# A nanobody against a cytochrome c domain

The surface this nanobody covers is mostly helical, with a hydrophobic patch, an exposed lysine and neighbouring loops. It belongs to a cytochrome c domain-containing protein from Alphaproteobacteria. Every structure and binding outcome here is a computer prediction, not a measurement.

Target: MFLSIIILPQVIKADDLFDLGKKIFLEKGNCTTCHTLNDANSYGNVGPNLDEIKPDIARILLAVTNGIGVMPSYEGELSKSEIIAVATYVAQITN

Starting nanobody: QVQLVESGGGLVQSGDSLRLSCTASGRIDDFLSVGWYRQAPGKRRELVADIILETLIIYADSVKGRFTISRDNTKDTVYLQMNSLKPEDTAVYYCNALTEENPEQYWGKGTQVTVSS

Co-folded model of the target and the binder:
């Protein structure tokens, strides 16, 4: 007799944003291509070194959402929850 | 399913003020974020102001000091007070909400703001 295990979807809470944000930074956001961030073993030099500029979360959210300069907008590419997650991660690890 | 209804748009002159309202069909204290985007003709939609995790308030640089976002949880309504309006503020303004449980974005239909010189 096979037991069927029904796995209900988990509620994603705000405190999980850090871990999701790191995953987005490394993978879906592909942020390592352009940015230095030591926690992520990221050494890109096309964009700013995030460890040096230590951006607050508001600046990160605006830059990822609206774009800035040569950095494209990720609105429509990342979901809003993913944008909030990556901004949370970068802000927490740099400040 | 969350529904968002914007109101308060209109035609005004440069220097005027407007207040936009966005009323949600659900409780806004259950949202991860609630805020305002805008889209001008021929441009992509941009974030204007946002309230995230109830306490983090964000403004685009172009509106900082002129626009104020606020919320009234008893009315499930978010406001955008727009002062010192400029022609470049002309756009359709959209309310956006991100739910906390099973996070999904919801958009209003938008309200037109037109600022003449």
């Amino acid at each position: 007799m096979f037991l069927s295990i029904i796995i209900l979807p988990q509620v994603i809470k705000a405190d999980d944003l850090f871990d999701l944000g790191k995953k987005i930074f490394l993978e879906k956001g592909n942020c390592t291509t352009c940015h230095t961030l030591n926690d992520a073993n990221s050494y890109g030099n096309v964009g700013p070194n995030l460890d040096e500029i230590k951006p607050d979360i508001a600046r990160i959210l605006l830059a990822v959402t609206n774009g800035i300069g040569v950095m494209p907008s990720y609105e429509g590419e990342l979901s809003k929850s993913e944008i909030i997650a990556v901004a949370t991660y970068v802000a927490q690890i740099t400040n | 399913q969350v529904q968002l209804v914007e109101s308060g748009g209109g035609l005004v002159q440069s220097g005027d003020s407007l207040r936009l309202s966005c009323t949600a069909s659900g409780r806004i204290d259950d949202f991860l974020s609630v805020g305002w985007y805008r889209q001008a003709p021929g441009k992509r939609r941009e974030l204007v102001a946002d309230i995230i995790l109830e306490t983090l308030i964000i403004y685009a640089d172009s509106v900082k000091g002129r626009f104020t976002i606020s919320r009234d949880n008893t009315k499930d309504t978010v406001y955008l007070q727009m002062n010192s309006l400029k022609p470049e503020d002309t756009a359709v303004y959209y309310c956006n909400a991100l739910t906390e449980e099973n996070p999904e974005q919801y958009w209003g239909k938008g309200t037109q703001v037109t600022v003449s010189s």

Numbering runs sequentially along each chain, with no antibody scheme. Substitutions are always in the binder, and each variant is compared with the template, the best design so far.

## Around target K80

Problem: Binder Q105, in CDR3, rests against target K80. Does Q105Y make a better predicted binder?

Solution: No, a far worse one, with no reliable pose. The aromatic ring may fit poorly beside the lysine.

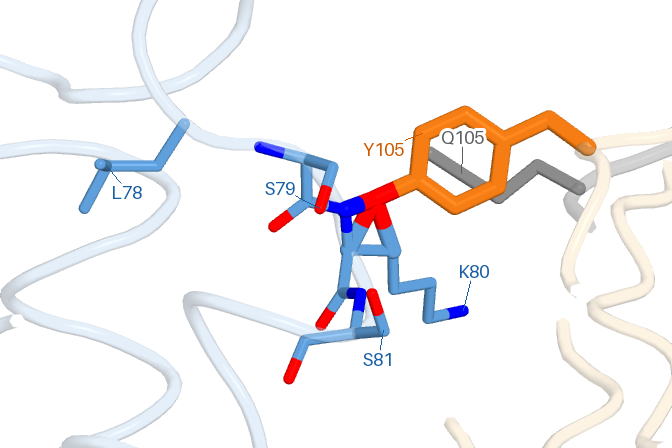
Q105Y is shown near target K80 and S81, with the old side chain gray, the new one orange and target residues blue. Dashes in these pictures mark polar contacts in a single prediction; the text follows the consensus of the predictions, so the two can differ.

Problem: Binder L32 grazes target I84, D50 forms a salt bridge with target K80, N96 hydrogen-bonds to that lysine, and L98 packs against it and target S81. Is L32I/D50E/N96H/L98V predicted to at least match the template?

Solution: No, it falls far short and finds no convincing placement. Even with the acidic charge kept, reshaping several of the lysine's partners may spoil their geometry.

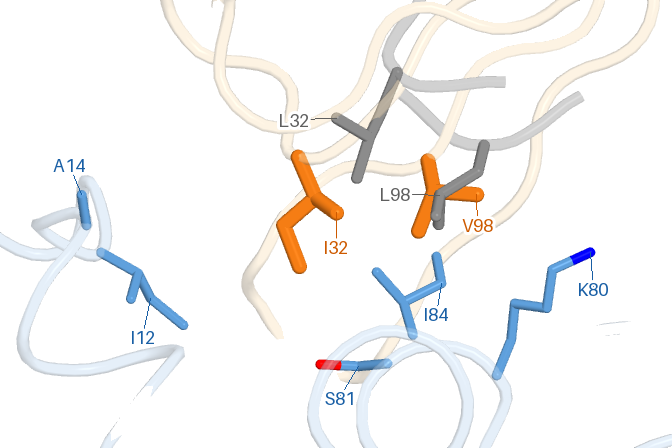
L98V and L32I are shown with target I12, K80, S81 and I84.

Problem: In which direction does D50L, which replaces the CDR2 salt bridge partner of target K80, push predicted binding?

Solution: Steeply downward, leaving no dependable pose. Leucine cannot pair with an ammonium group, so the lysine probably loses an important partner.

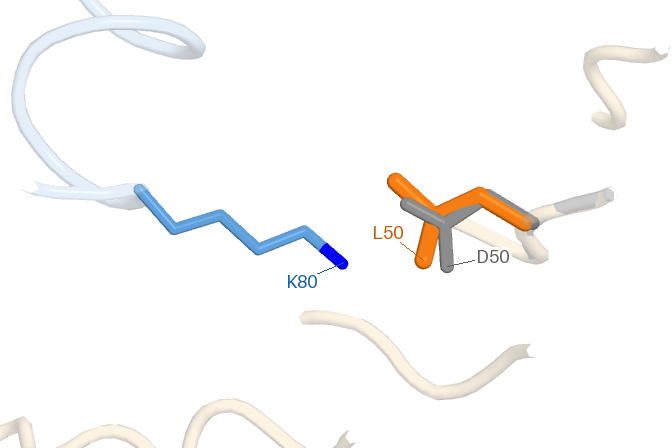
D50L is shown beside target K80, with the variant laid onto the earlier design's pose.

Problem: Binder I52 contacts target L61, Y59 brushes target L62, and N96 and L98 meet target K80. After I52H/Y59I/N96R/L98Y, is binding expected to be more or less avid?

Solution: Much less avid, it seems, and the placement is uncertain. Arginine could repel the lysine, though any of the substitutions may contribute.

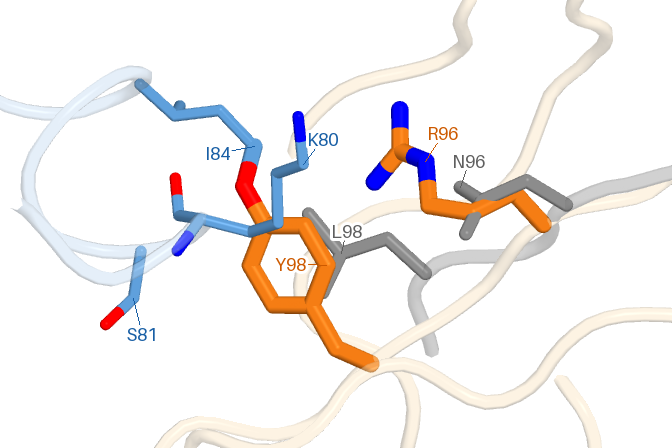
L98Y and N96R are shown with target K80, S81 and I84.

Problem: Does Q105E, at the glutamine lying against target K80, improve predicted binding?

Solution: Yes, it does, and this variant becomes the template. E105 keeps the packing and adds a hydrogen bond to the backbone of target K80. Glutamate has nearly the shape of glutamine, and its negative charge plausibly suits the lysine's surroundings.

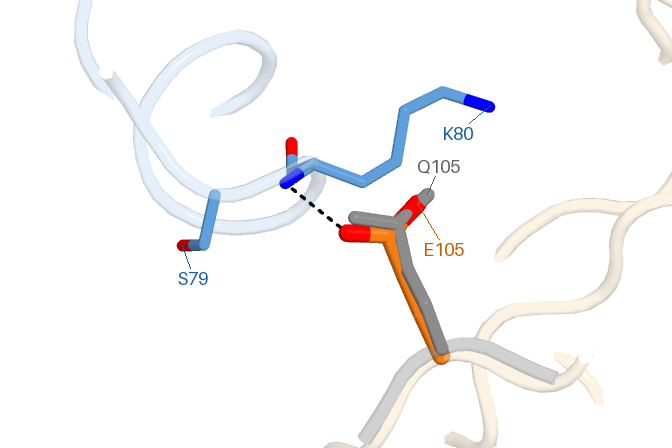
Q105E is shown with target S79 and K80.

## The helical face and its edges

Problem: Binder I58, in CDR2, covers target A58, L61 and L62. Is I58V computed to be at least as good as the template?

Solution: Yes, it roughly matches it, but is not carried forward. V58 keeps target A58 and L62 and loses L61, while binder E101 gains contact with target V11. A slightly smaller hydrophobic side chain appears adequate here.

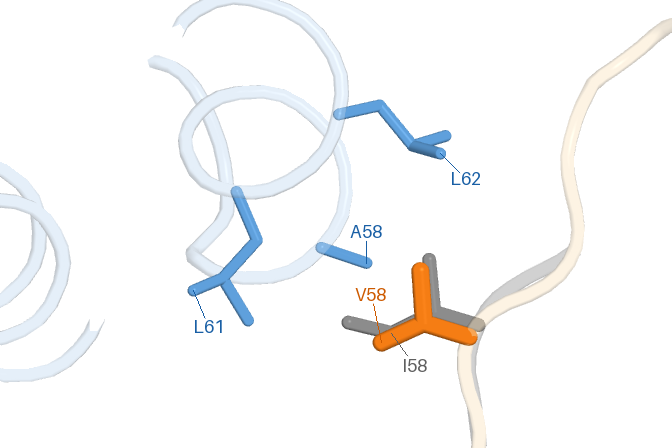
I58V is shown with target A58, L61 and L62.

Problem: Binder S33, in CDR1, hydrogen-bonds to target K80, while L32, Y59 and P103 lightly touch target I84, L62 and I12, respectively. Which way does L32V/S33V/Y59D/P103R move predicted binding?

Solution: Far downward, with no trustworthy pose. Losing the serine hydroxyl or the proline's constraint on CDR3 could matter, but the effects cannot be separated.

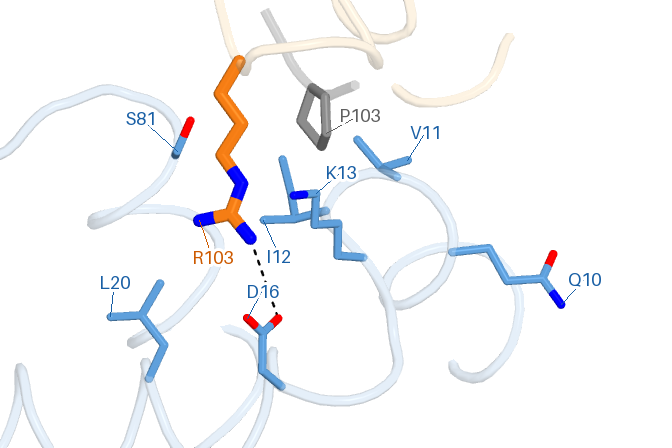
P103R is shown with target residues including V11, I12, K13 and S81.

Problem: Binder D50, L98 and E105 all contact target K80, and L56 lies on target I57. After D50Q/L56Y/L98I/E105I, is modelled binding more or less avid?

Solution: Far less avid, without a settled pose. Both acids beside the lysine are gone, a likely cost given D50L, although the other substitutions may add to it.

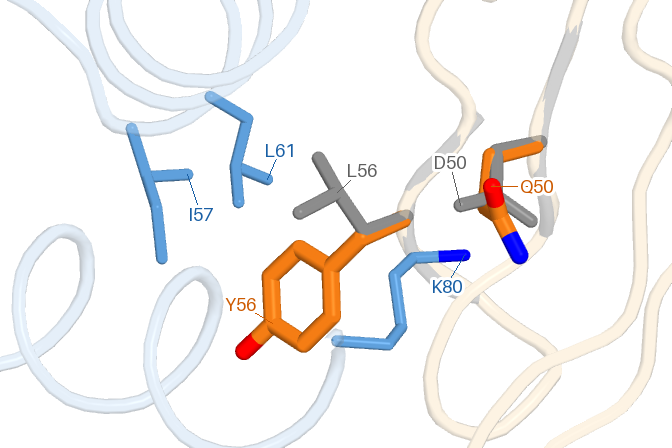
L56Y and D50Q are shown with target I57, L61 and K80, with the variant laid onto the earlier design's pose.

Problem: Binder L32 only skims target I84, and N102 has no steady contact. Does L32Y/N102Y make a better predicted binder?

Solution: No, it is about the same, and the template stays. Y32 packs on target I84 and Y102 grazes target Q10, but binder L56 loses target I57. Gain and loss may cancel.

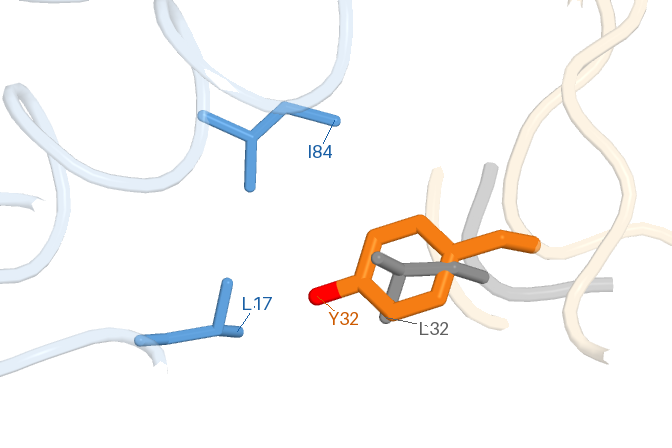
L32Y is shown with target L17 and I84.

Problem: Binder P103 brushes target I12, and E105 packs against target K80 and hydrogen-bonds to its backbone. Is P103M/E105Y expected to hold the template's level?

Solution: No, it falls far below, with no reliable placement. This agrees with Q105Y and suggests that tyrosine suits this site poorly, though methionine may share the blame.

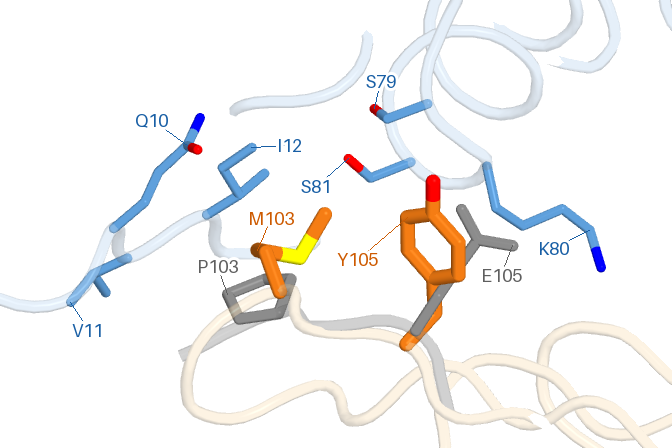
E105Y and P103M are shown with target I12, K80 and S81, with the variant laid onto the earlier design's pose.

## CDR2 and the tip of CDR3

Problem: Binder L56 contacts target I57, and I58 covers target A58, L61 and L62. E101 and N102 have no steady partners. In which direction does L56I/I58V/E101A/N102T push predicted binding?

Solution: Upward, making this the new template. I56 and V58 preserve the hydrophobic contacts, A101 grazes target P9 and Q10, and the backbones of T102 and target Q10 form a hydrogen bond. Binder N96 and E105 lose their hydrogen bonds to target K80. The new loop contact may outweigh those losses, but no single substitution can be credited.

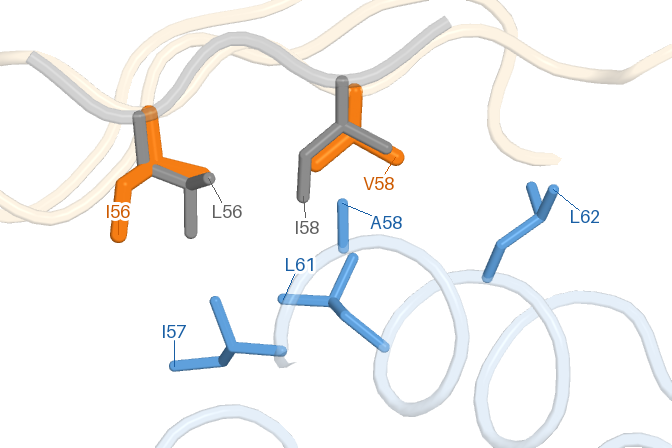
I58V and L56I are shown with target I57, A58, L61 and L62.

Problem: Binder L53 rests on target I84, and L98 on target K80 and S81. After L53F/L98V, is binding predicted to be more or less avid?

Solution: Apparently neither, so the template stays. F53 reaches target L17 and I57 as well as I84. V98 loses target S81, which binder P103 picks up, and T102 loses its backbone hydrogen bond. Broader hydrophobic packing may be offset by poorer CDR3 contact.

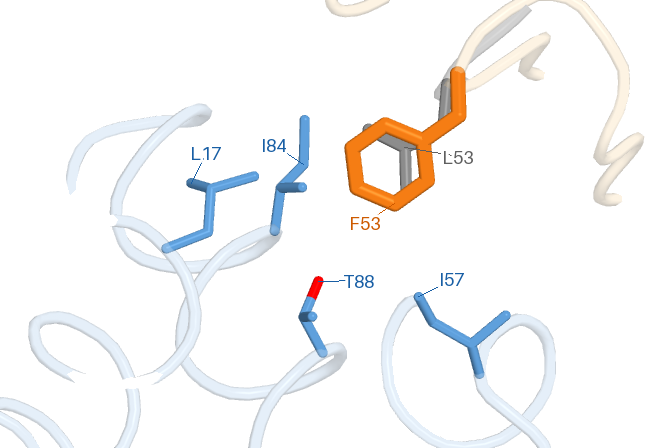
L53F is shown with target L17, I57, I84 and T88.

Problem: Binder E100 packs against target V11. Does E100L improve the predicted binding?

Solution: No, it worsens it. L100 merely brushes target Q10, V11 and I12. Binder V58 loses target L61, although N96 regains its hydrogen bond to target K80. A hydrophobic replacement might seem suited to valine, but glutamate apparently fits this loop better.

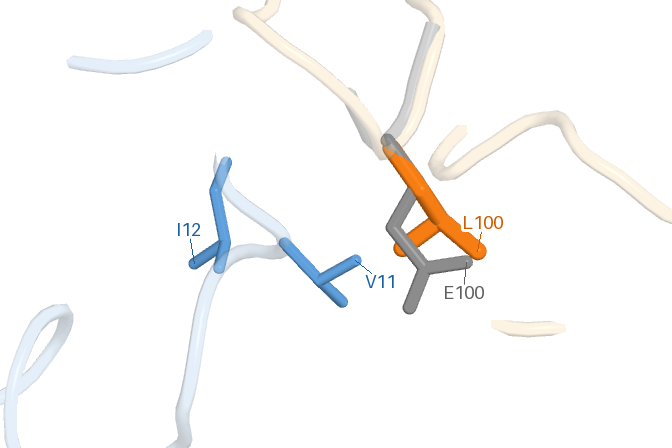
E100L is shown with target V11 and I12.

## Beside target I84

Problem: In this template, binder S33 only lightly touches target K80 and I84. Is S33H predicted to do at least as well?

Solution: No, it falls far short. H33 presses against target K80, and binder E105 loses its contact there. The ring probably disturbs the arrangement around the lysine.

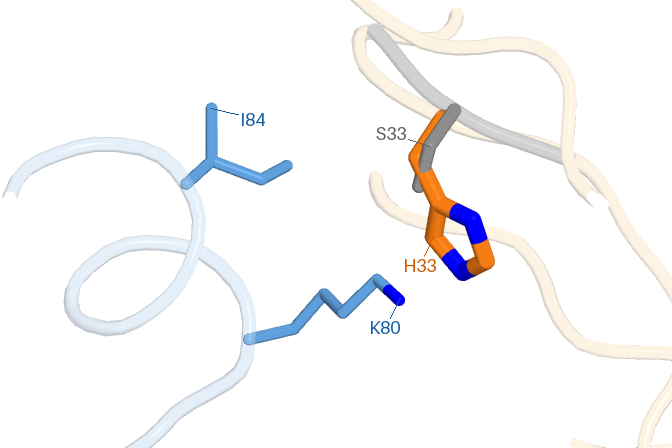
S33H is shown with target K80 and I84.

Problem: Binder S33 grazes target K80 and I84, L53 lies on that isoleucine, and L98 and E105 pack on the lysine. Which way does S33G/L53I/L98F/E105N send predicted binding?

Solution: Sharply downward. G33 and I53 have no steady contacts, N105 only skims target K80, and binder T102 and P103 lose their hold on target Q10 and I12. F98 keeps target K80 and, like binder I52, gains target I84, which apparently cannot compensate.

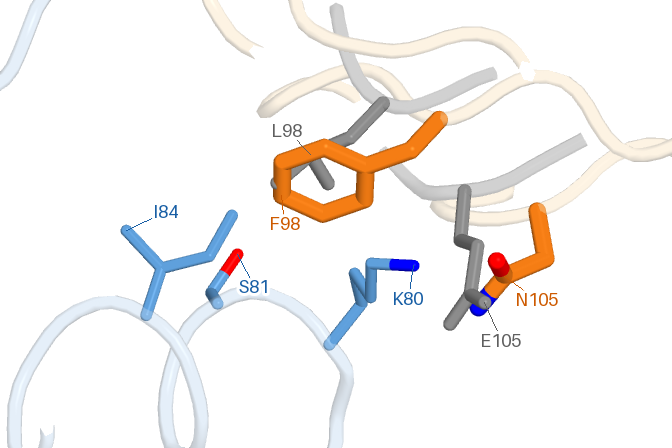
L98F and E105N are shown with target K80, S81 and I84.

Problem: Binder L32 now packs on target I84, V58 on target A58, L61 and L62, E100 on target V11, and P103 on target I12. After L32R/V58L/E100S/P103V, is computed binding more or less avid?

Solution: Much less avid, it seems. R32 keeps target I84, but L58 loses target L62, and S100 and V103 make only glancing contacts. Binder T102 loses its backbone hydrogen bond and E105 its packing on target K80. A loosened CDR3 is one plausible cause.

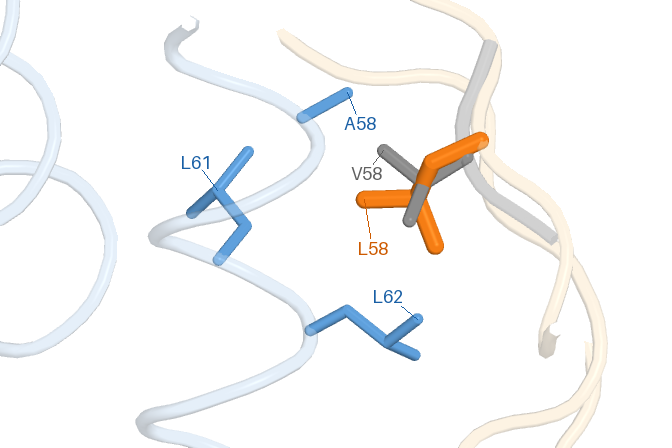
V58L is shown with target A58, L61 and L62.

Problem: Binder I52 contacts target I57 and L61, and L53 contacts target I84. Does I52V/L53F make a better predicted binder?

Solution: Yes, it does, and it becomes the template. V52 packs on target L61 and I84, F53 on target L17 and I84, and binder I56 gains target A58. The smaller valine may make room for the ring, or keeping L98 may let the ring's benefit show. Neither substitution is tested alone.

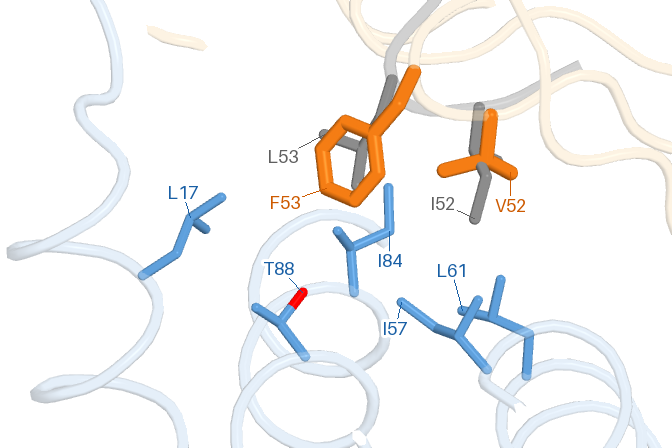
L53F and I52V are shown with target L17, I57, L61 and I84.

## What the target wants

The best design carries I52V/L53F/L56I/I58V/E101A/N102T/Q105E. Its modelled interface is confident, and it is predicted to bind far better than the starting nanobody.

Final nanobody: QVQLVESGGGLVQSGDSLRLSCTASGRIDDFLSVGWYRQAPGKRRELVADIVFETIIVYADSVKGRFTISRDNTKDTVYLQMNSLKPEDTAVYYCNALTEATPEEYWGKGTQVTVSS

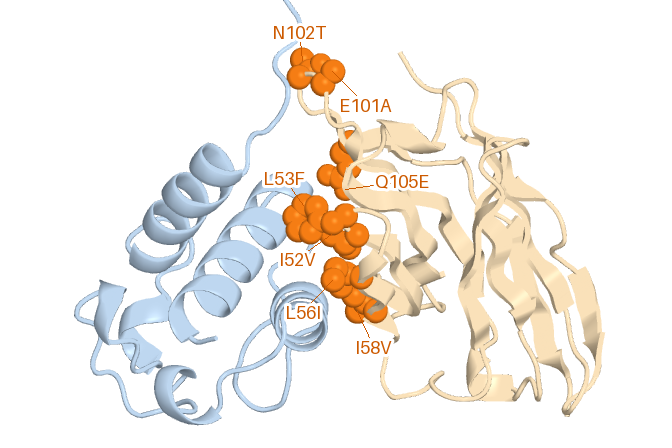
The final complex is shown with the target pale blue, the binder pale orange and side chains that differ from the start as orange spheres.

The predictions favor acidic partners around target K80: binder D50 for the salt bridge and E105 alongside, with L98 packing nearby and a small serine at 33. On the hydrophobic patch of target L17, I57, A58, L61, L62 and I84, they favor compact branched side chains at binder 52, 56 and 58, combined with phenylalanine at 53. Along the target's N-terminal loop, the best design keeps binder E100 and P103 and uses the backbone of T102 to meet target Q10.

The binder's framework also contributes in the model, though these positions are never varied. Y37 hydrogen-bonds to target K80, L47 meets target T65 and N66, and R45 and D61 form salt bridges with target E75 and R59, respectively.

The predictions argue against leucine at binder 50 or 100, histidine at 33 and tyrosine at 105. Every variant that replaces several of the lysine's partners at once is also predicted to bind far worse.